Target, a bacterial peptidyl-prolyl cis-trans isomerase (possibly one domain of it): MQEIGATKSINVPKRKPMPKAPADVAGPPADAQVTASGLASKVLKKGDGGKRPQLTDVVTVHYTGWQTNGKGFDSSVARGKPATFPLNRVIAGWSEGVQLMTIGEERRFWIPENLAYKGRQGAPQGMLVFDVELLEIK
Starting binder, a nanobody: QVKLEESGGGLVQAGGSLRLSCAASGRIFGISVMGWFRQTPGKERELVAAIAWVSDTTHYADSVKGRFTISRDNAKSTVYLQMNSLKPEDTAVYYCAAFSGILLDIYWGPGTQVTVSS

This is the structural model for those sequences.
């Protein structure tokens, strides 16, 4: 059998590989900040120390999300383009967590399930771990 | 924001095949997973298959493994469900769904009927 027509599928050209899960993907380390809601986070790169987003803002970020077993489920880095989100339409852990950041900051979040999708069928399950870089507040 | 339009449903004999399509438009670059759910009267929607938008990750319900294949064409912003070896138990309304790993909303298509006669 020859390779007849087998190449007609068009894969999106690979832009960048999915970022590898961090060493602490399984759970927040002892030095993580934990807020009253149970959201855990750790600053990876200091931001400009200026304006923080408010809940009504739209933000531009790079982000990657993993489940606690290290399996990545989404990444703007892999897509090669930043993403924008209104903060009042994202999971609660993102709404709270991104408001802690300043522009230029990179931050890791360990978002317990009750601040994520709460077990909703078809959505990523359990605690979700994100690295987020805040690029712009609109 | 995201608009989903299904096609490809219909009537088919047991053992036959159908291919469902779901075209997405709007702000699809924020969507991380697309998939198919199905619903019979009196029951809740159940997940059939899901595919990550930017990786090779797929997931299938046990009842369809080996018979159904989910795929995507990112250039057309379209997800497909190839349904082979169809059984009367597969009869349902099939809904395309789109999720993000961070957005709260699930976006649903209007649904397409699949009927498998014995």
């Amino acid at each position: 059998m020859q390779e007849i027509g087998a190449t007609k599928s068009i894969n999106v050209p690979k832009r960048k590989p999915m970022p590898k899960a961090p060493a602490d993907v399984a759970g927040p380390p002892a030095d993580a900040q934990v807020t009253a809601s149970g959201l855990a986070s750790k600053v990876l790169k200091k931001g400009d120390g200026g304006k923080r987003p408010q809940l009504t803002d739209v933000v531009t970020v790079h982000y990657t999300g993993w489940q606690t077993n290290g399996k990545g489920f989404d990444s703007s880095v892999a897509r090669g383009k930043p993403a924008t989100f209104p903060l009042n339409r994202v999971i609660a852990g993102w709404s709270e967590g991104v408001q802690l950041m300043t522009i230029g900051e990179e931050r890791r979040f360990w978002i317990p399930e009750n601040l994520a999708y709460k077990g909703r069928q078809g959505a990523p399950q359990g605690m979700l771990v994100f690295d987020v870089e805040l690029l712009e507040i609109k | 924001q995201v608009k989903l339009e299904e096609s490809g449903g219909g009537l088919v004999q047991a053992g036959g095949s159908l291919r469902l399509s779901c075209a997405a438009s709007g702000r699809i670059f924020g969507i991380s997973v697309m998939g198919w759910f199905r619903q019979t009267p009196g029951k809740e929607r159940e997940l059939v298959a899901a595919i990550a938008w930017v990786s090779d990750t797929t997931h299938y319900a046990d009842s369809v493994k080996g018979r159904f294949t989910i795929s995507r064409d990112n250039a057309k912003s379209t997800v497909y469900l190839q349904m082979n070896s169809l059984k009367p138990e597969d009869t349902a309304v099939y809904y395309c769904a789109a999720f993000s790993g961070i957005l709260l909303d699930i976006y649903w298509g209007p649904g397409t009927q699949v009927t498998v006669s014995s």

Peptidyl-prolyl isomerases speed the interconversion of the cis and trans forms of peptide bonds that precede proline. Everything told here about structures and binding effects was computed; none of it was measured. Numbering is sequential along each chain as shown, not an antibody scheme.

The modelled site was a largely nonpolar surface with charges around it. Phe85, Val90, Ile91, Trp94, Tyr117 and Phe130 of the target offered greasy or aromatic faces, while Asp74, Arg79, Arg89 and Arg120 supplied charge. In the starting model the binder's CDR3 did most of the work. Ile102 lay against Phe85, Trp94 and Phe130, Leu103 and Leu104 covered neighboring ground, and Asp105 formed a salt bridge with Arg89. In CDR1, Phe29 and Ser32 reached Arg79 and Asp74.

Trial 1 made the change I102S, in the middle of CDR3. It was predicted to be harmful, so the parent sequence stayed as it was. Ile102 had set its side chain against the target's Phe85, Trp94 and Phe130, while its backbone hydrogen-bonded to Ile91 and Tyr117. The model of the variant was too uncertain for its contacts to be read. A likely reason is that serine, small and polar, gave those aromatic residues much less nonpolar surface to meet.

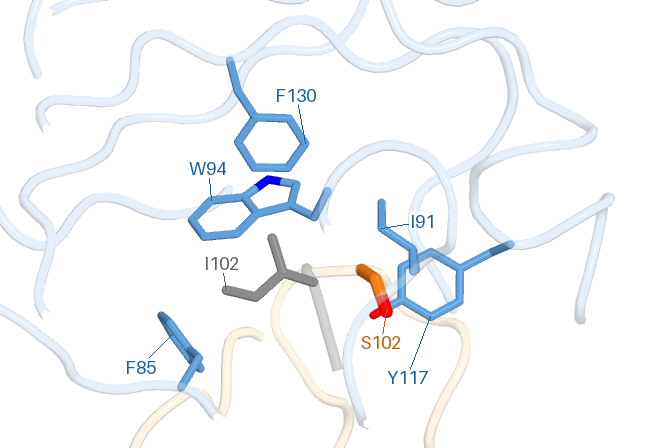
The I102S change, with the old side chain in gray, the new one in orange and the target's Phe85, Ile91, Trp94, Tyr117 and Phe130 in blue. Here and below, any dashes link polar atoms that lie close in one sampled model; the text follows the consensus of the predictions, so the two can differ.

Trial 2 combined T57R in CDR2 with I102N in CDR3. Together the two changes were predicted to be harmful, and neither was kept. Thr57 had only a marginal approach to the target's Lys71, whereas Ile102 held the nonpolar and backbone contacts described above. The new complex could not be placed reliably. Asparagine's polar side chain probably suited the greasy surroundings of position 102 poorly, but the pair was never split, so the share due to Arg57 is unknown.

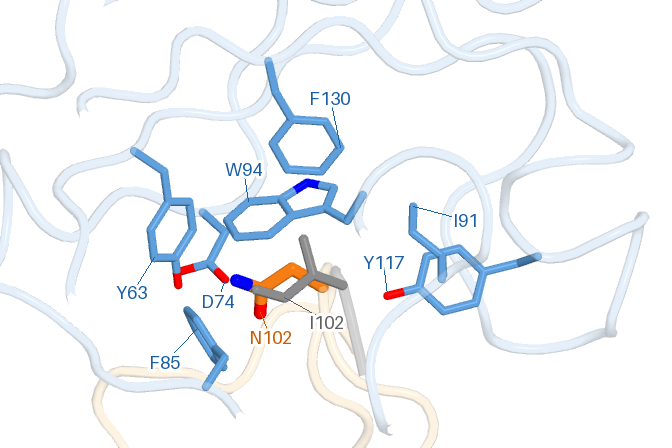
The I102N change, shown with the target's Tyr63, Asp74, Phe85, Ile91, Trp94, Tyr117 and Phe130.

Trial 3 tested G101D, one residue earlier in CDR3. This change, too, was predicted to be harmful, and the parent sequence kept its glycine. Gly101 had no side chain to offer and came only loosely near the target's Asp74 and Tyr117. No dependable arrangement emerged for the aspartate. Its negative charge close to Asp74, which is also negative, may have been unfavorable.

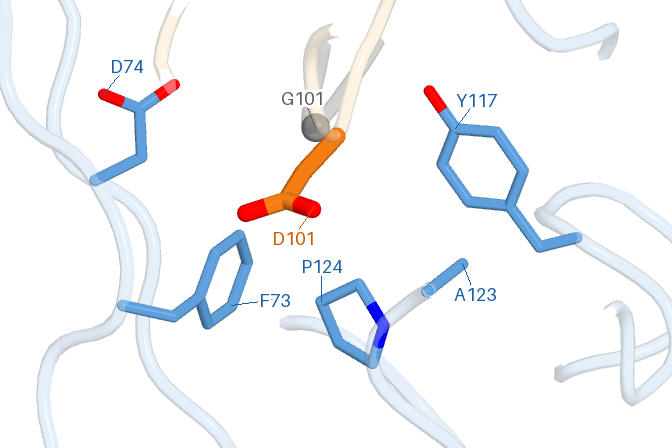
The G101D change, shown with the target's Phe73, Asp74, Tyr117, Ala123 and Pro124.

Trial 4 made the change D105E, near the end of CDR3. It was predicted to be helpful and was carried into the parent sequence. Asp105 had formed a salt bridge with the target's Arg89, and Glu105 formed the same one. Both side chains carry a negative charge, glutamate's on a slightly longer arm. Since the listed contact was unchanged, the contacts do not explain the gain.

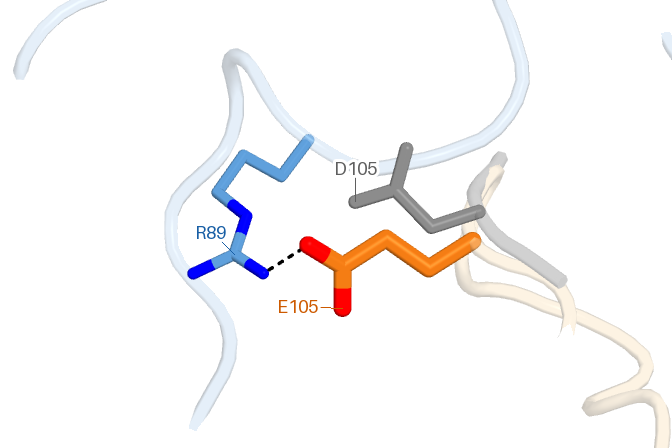
The D105E change, shown with the target's Arg89.

Trial 5 paired F29L in CDR1 with S100T in CDR3. The pair was predicted to be harmful, and the parent sequence was left alone. Before the changes, the backbone of Phe29 hydrogen-bonded to Arg79 and the backbone of Ser100 to Tyr117. The variant gave no trustworthy pose to compare. Because both earlier contacts came from the backbone rather than the exchanged side chains, they do not explain the loss, and the trial cannot say which change mattered.

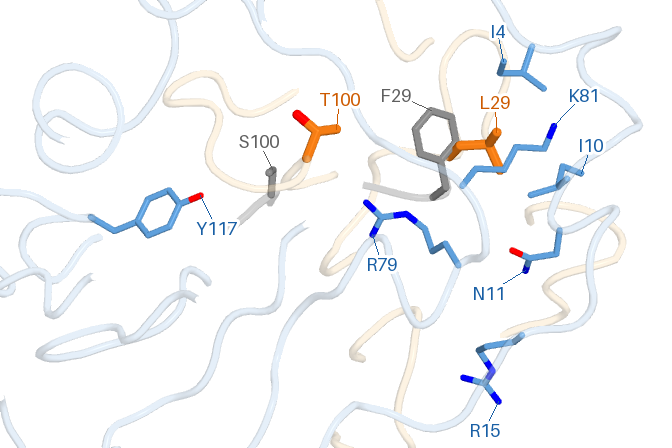
The F29L and S100T changes, shown with the target's Ile4, Ile10, Asn11, Arg15, Arg79, Lys81 and Tyr117.

Trial 6 tried G30K in CDR1. The lysine was predicted to be harmful, so glycine remained. Gly30 had sat at the margin of the interface, near the target's Asp74 and Arg79 but without a firm contact to either. The variant's position on the target was left unresolved. One plausible cause is repulsion between the new positive charge and Arg79, although Asp74 nearby could have offset some of it.

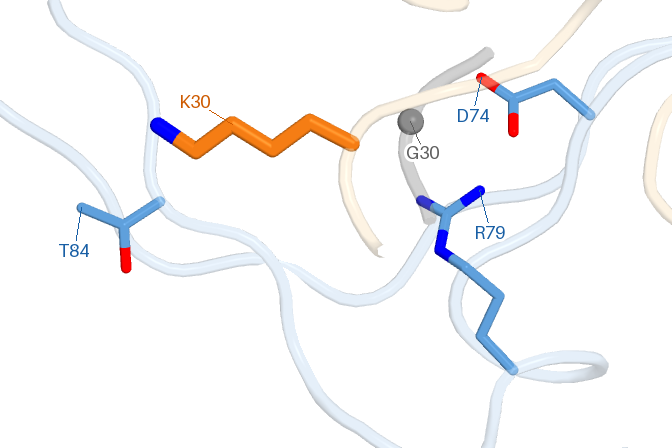
The G30K change, shown with the target's Asp74, Arg79 and Thr84.

Trial 7 returned to CDR3 with G101Q. Again the change was predicted to be harmful, and it was dropped. In this parent model Gly101 lay near a mostly nonpolar group on the target: Phe73, Ile91, Tyr117, Pro124, Leu128 and Phe130. The glutamine variant had no clear pose. Its side chain was long enough to reach such neighbors, but its polar end was probably a poor match for them.

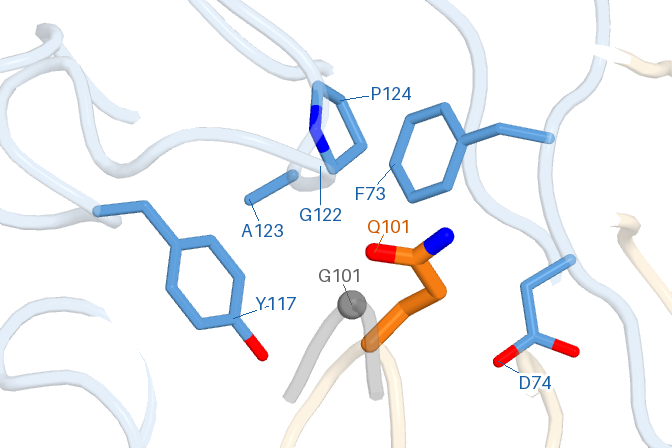
The G101Q change, shown with the target's Phe73, Asp74, Tyr117, Gly122, Ala123 and Pro124.

Trial 8 made the change I106W, at the far end of the CDR3 contacts. It was predicted to be strongly harmful, and isoleucine stayed in the parent sequence. Ile106 had rested against the target's Arg120. With tryptophan the complex lost any well-defined placement. The much larger side chain may simply have been too bulky for the space there.

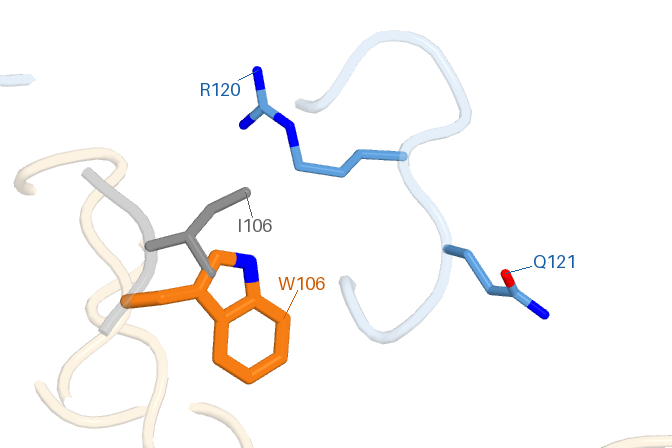
The I106W change, shown with the target's Arg120 and Gln121.

Trial 9 joined A52Y in CDR2 to I102P in CDR3. Together they were predicted to be helpful, and both entered the parent sequence. Ala52 had made no lasting contact, while Tyr52 lay against the target's Phe73. Pro102 kept the nonpolar contacts with Tyr63, Phe85, Val90 and Trp94 and the backbone bond to Ile91, but lost Phe130 and the backbone bond to Tyr117. Trp53 and Val54 gained backbone hydrogen bonds to Arg15, while Leu104 lost its contact with Arg89. The new aromatic contact at position 52 may have contributed, but the trial does not separate the two changes.

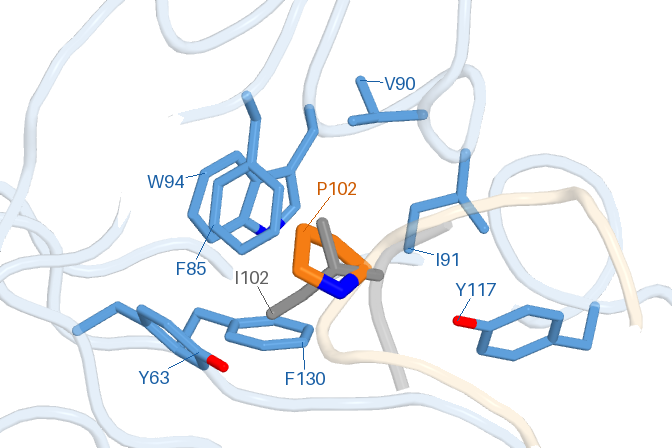
The I102P change, shown with the target's Tyr63, Phe85, Val90, Ile91, Trp94, Tyr117 and Phe130.

Trial 10 made the change S100I in CDR3. It was predicted to be strongly helpful and became part of the parent sequence. Ser100 had come only marginally close to the target's Phe85, and Ile100 had no lasting target contact at all. The model even lost the backbone hydrogen bond from Trp53 to Arg15. The contacts therefore do not explain this large predicted gain.

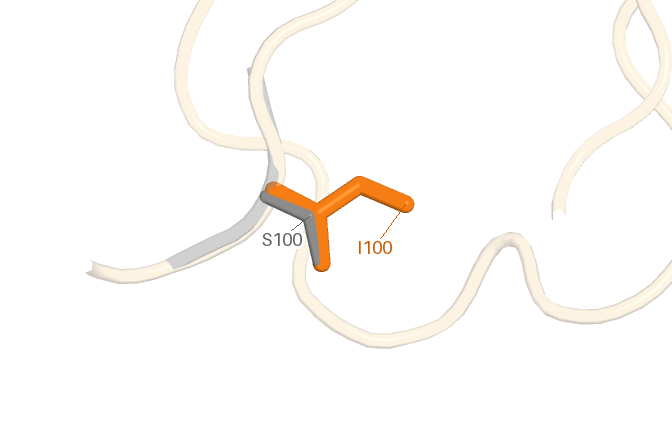
The S100I change, with no target residue close enough to be drawn.

Trial 11 combined Y52W in CDR2 with L103V in CDR3. The combination was predicted to be harmful, so tyrosine and leucine were retained. Tyr52 had hydrogen-bonded to the target's Gln67 and touched Pro124; Trp52 met Phe73 instead. Val103 kept Phe85 and the backbone bond to Tyr117 but no longer reached Arg89, perhaps because its side chain is shorter. Trp53 regained its bond to Arg15, while Val33 lost Pro124. Which change did the damage cannot be told.

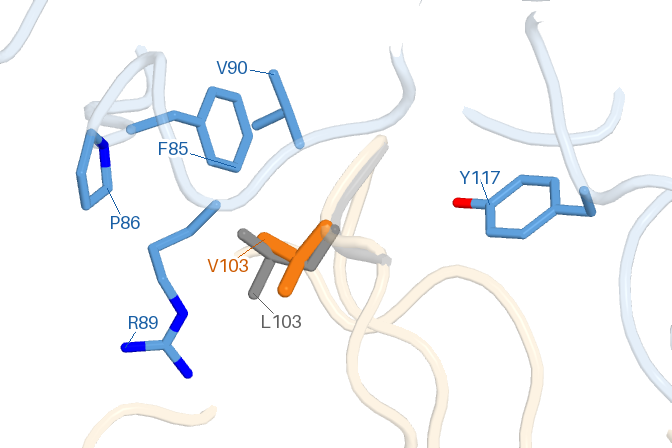
The L103V change, shown with the target's Phe85, Pro86, Arg89, Val90 and Tyr117.

Trial 12 put I106W into the newer parent sequence. Here as well it was predicted to be strongly harmful, and Ile106 was kept. This time the variant's contacts could be read: Trp106 lay on the target's Gly122, whereas Ile106 had lain on Arg120. Phe99 moved from Gly122 to Tyr117, and Tyr52 lost its hydrogen bond to Gln67, although Trp53 and Val54 gained contacts with Arg15 and Asp74. The bulk of tryptophan probably disturbed its surroundings.

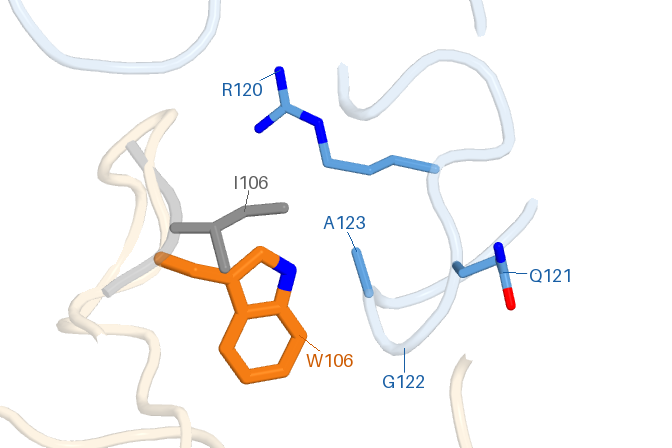
The I106W change in the newer parent sequence, shown with the target's Arg120, Gln121, Gly122 and Ala123.

Trial 13 tested G101F in CDR3. It was predicted to be helpful and was carried forward. Gly101 had offered only a backbone hydrogen bond to Tyr117. Phe101 bonded through its backbone to Tyr63 instead, and its ring met the target's Phe73, Tyr117, Ala123 and Pro124. The whole pose shifted: Ser32 now hydrogen-bonded to Asp74 and Asp56 formed a salt bridge with Arg15, while Val33 lost Pro124 and Tyr52 lost its bond to Gln67. A large nonpolar side chain likely suited this patch.

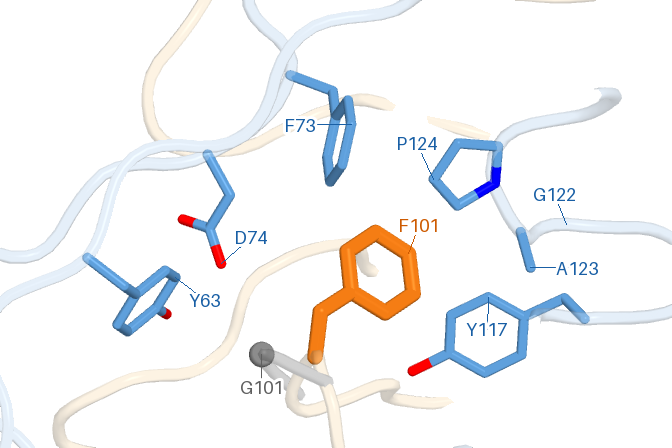
The G101F change, shown with the target's Tyr63, Phe73, Asp74, Tyr117, Gly122, Ala123 and Pro124.

Trial 14 made the change S32K in CDR1. It was predicted to be strongly harmful, and serine stayed. Ser32 had hydrogen-bonded to the target's Asp74. Lys32 formed a salt bridge with that same residue, but also brought its positive charge close to Arg79, which may have cost more than the bridge returned. The pose moved as well, and contacts from Phe29 to Lys81, Tyr52 to Phe73 and Trp53 to Arg15 disappeared.

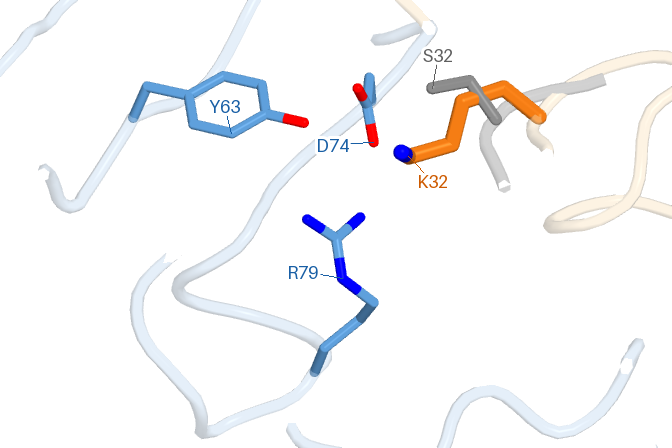
The S32K change, shown with the target's Tyr63, Asp74 and Arg79.

Trial 15 tried G30L, also in CDR1. It was predicted to be harmless, with no real change either way, and the parent sequence kept glycine. Gly30 had only skirted Arg79, while Leu30 settled against the target's Ala83. That single small nonpolar contact was probably too little to matter.

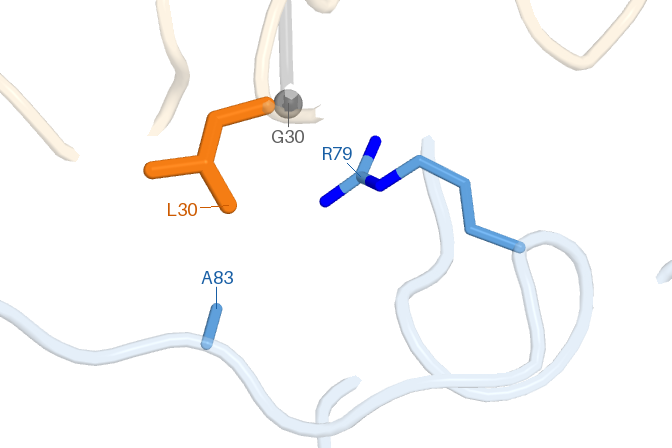
The G30L change, shown with the target's Arg79 and Ala83.

Trial 16 combined P102R with L104Y, both in CDR3. The two were predicted to be strongly harmful together, and neither was adopted. Pro102 had rested among Phe85, Val90 and Trp94, with backbone bonds to Ile91 and Tyr117. Leu104 had covered Val90 and Ile91, with backbone bonds to Arg89 and Arg120. The variant could not be docked with any certainty. A charged arginine in the nonpolar setting of position 102 is a likely problem, but the effect of Tyr104 was not isolated.

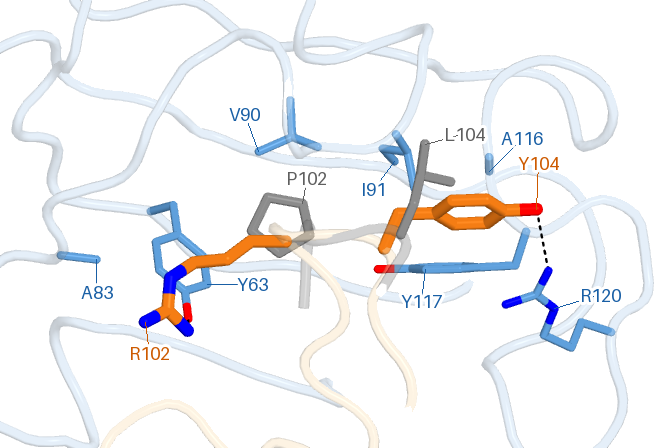
The P102R and L104Y changes, shown with the target's Tyr63, Ala83, Val90, Ile91, Ala116, Tyr117 and Arg120.

Trial 17 made the change F101L in CDR3. It was predicted to be harmless, about level with the parent sequence, which kept phenylalanine. Leu101 preserved the backbone bond to Tyr63 and the contacts with Phe73, Tyr117 and Pro124, losing only Ala123. Tyr52 also gained a hydrogen bond to the backbone of Gly122. Both side chains are sizable and nonpolar, which may be why they scored alike.

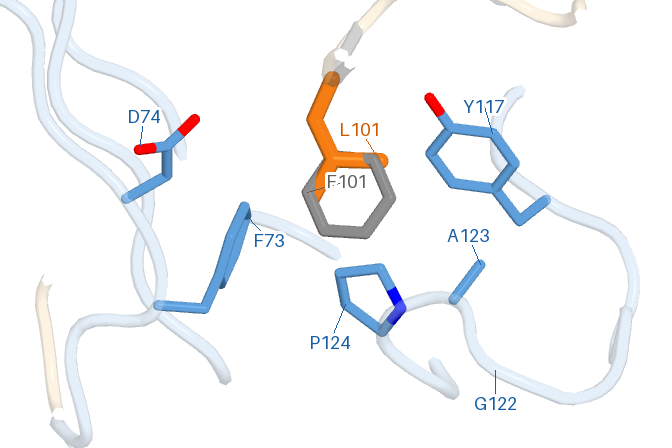
The F101L change, shown with the target's Phe73, Asp74, Tyr117, Gly122, Ala123 and Pro124.

The best design overall was the parent sequence left by trial 13, carrying A52Y, S100I, G101F, I102P and D105E. Taken together, these changes were predicted to be strongly helpful relative to the start: QVKLEESGGGLVQAGGSLRLSCAASGRIFGISVMGWFRQTPGKERELVAAIYWVSDTTHYADSVKGRFTISRDNAKSTVYLQMNSLKPEDTAVYYCAAFIFPLLEIYWGPGTQVTVSS

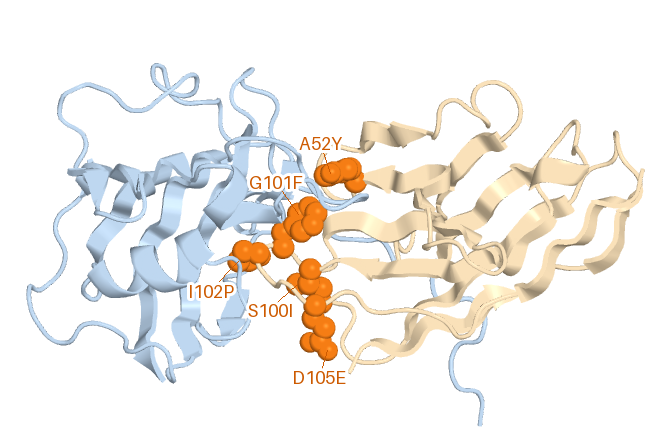
The whole final complex, with the target in pale blue, the binder in pale orange and the side chains that differ from the start as orange spheres.

For this target, the predictions favored a CDR3 that was mostly nonpolar and ended in an acid. Position 101 favored a large nonpolar side chain, Phe or Leu, over Asp or Gln. Position 102 favored Ile or Pro against Phe85, Val90 and Trp94; Ser did poorly alone, as did Asn and Arg in combinations. Leu103 and Leu104 supplied further nonpolar contact, though their replacements were only tested alongside other changes. Position 105 needed a negative charge for Arg89, with Glu favored over Asp, and position 106 favored Ile over the much bulkier Trp. Ile at position 100 brought the largest single gain, for reasons the contacts do not show.

Outside CDR3, Ser32 suited Asp74, and Asp56 paired with Arg15 in the final model. Tyr52 added an aromatic contact with Phe73, but its own contribution remains unproven. The predictions advised against lysine at positions 30 and 32, near Arg79, and against polar or charged side chains facing the nonpolar center of the site.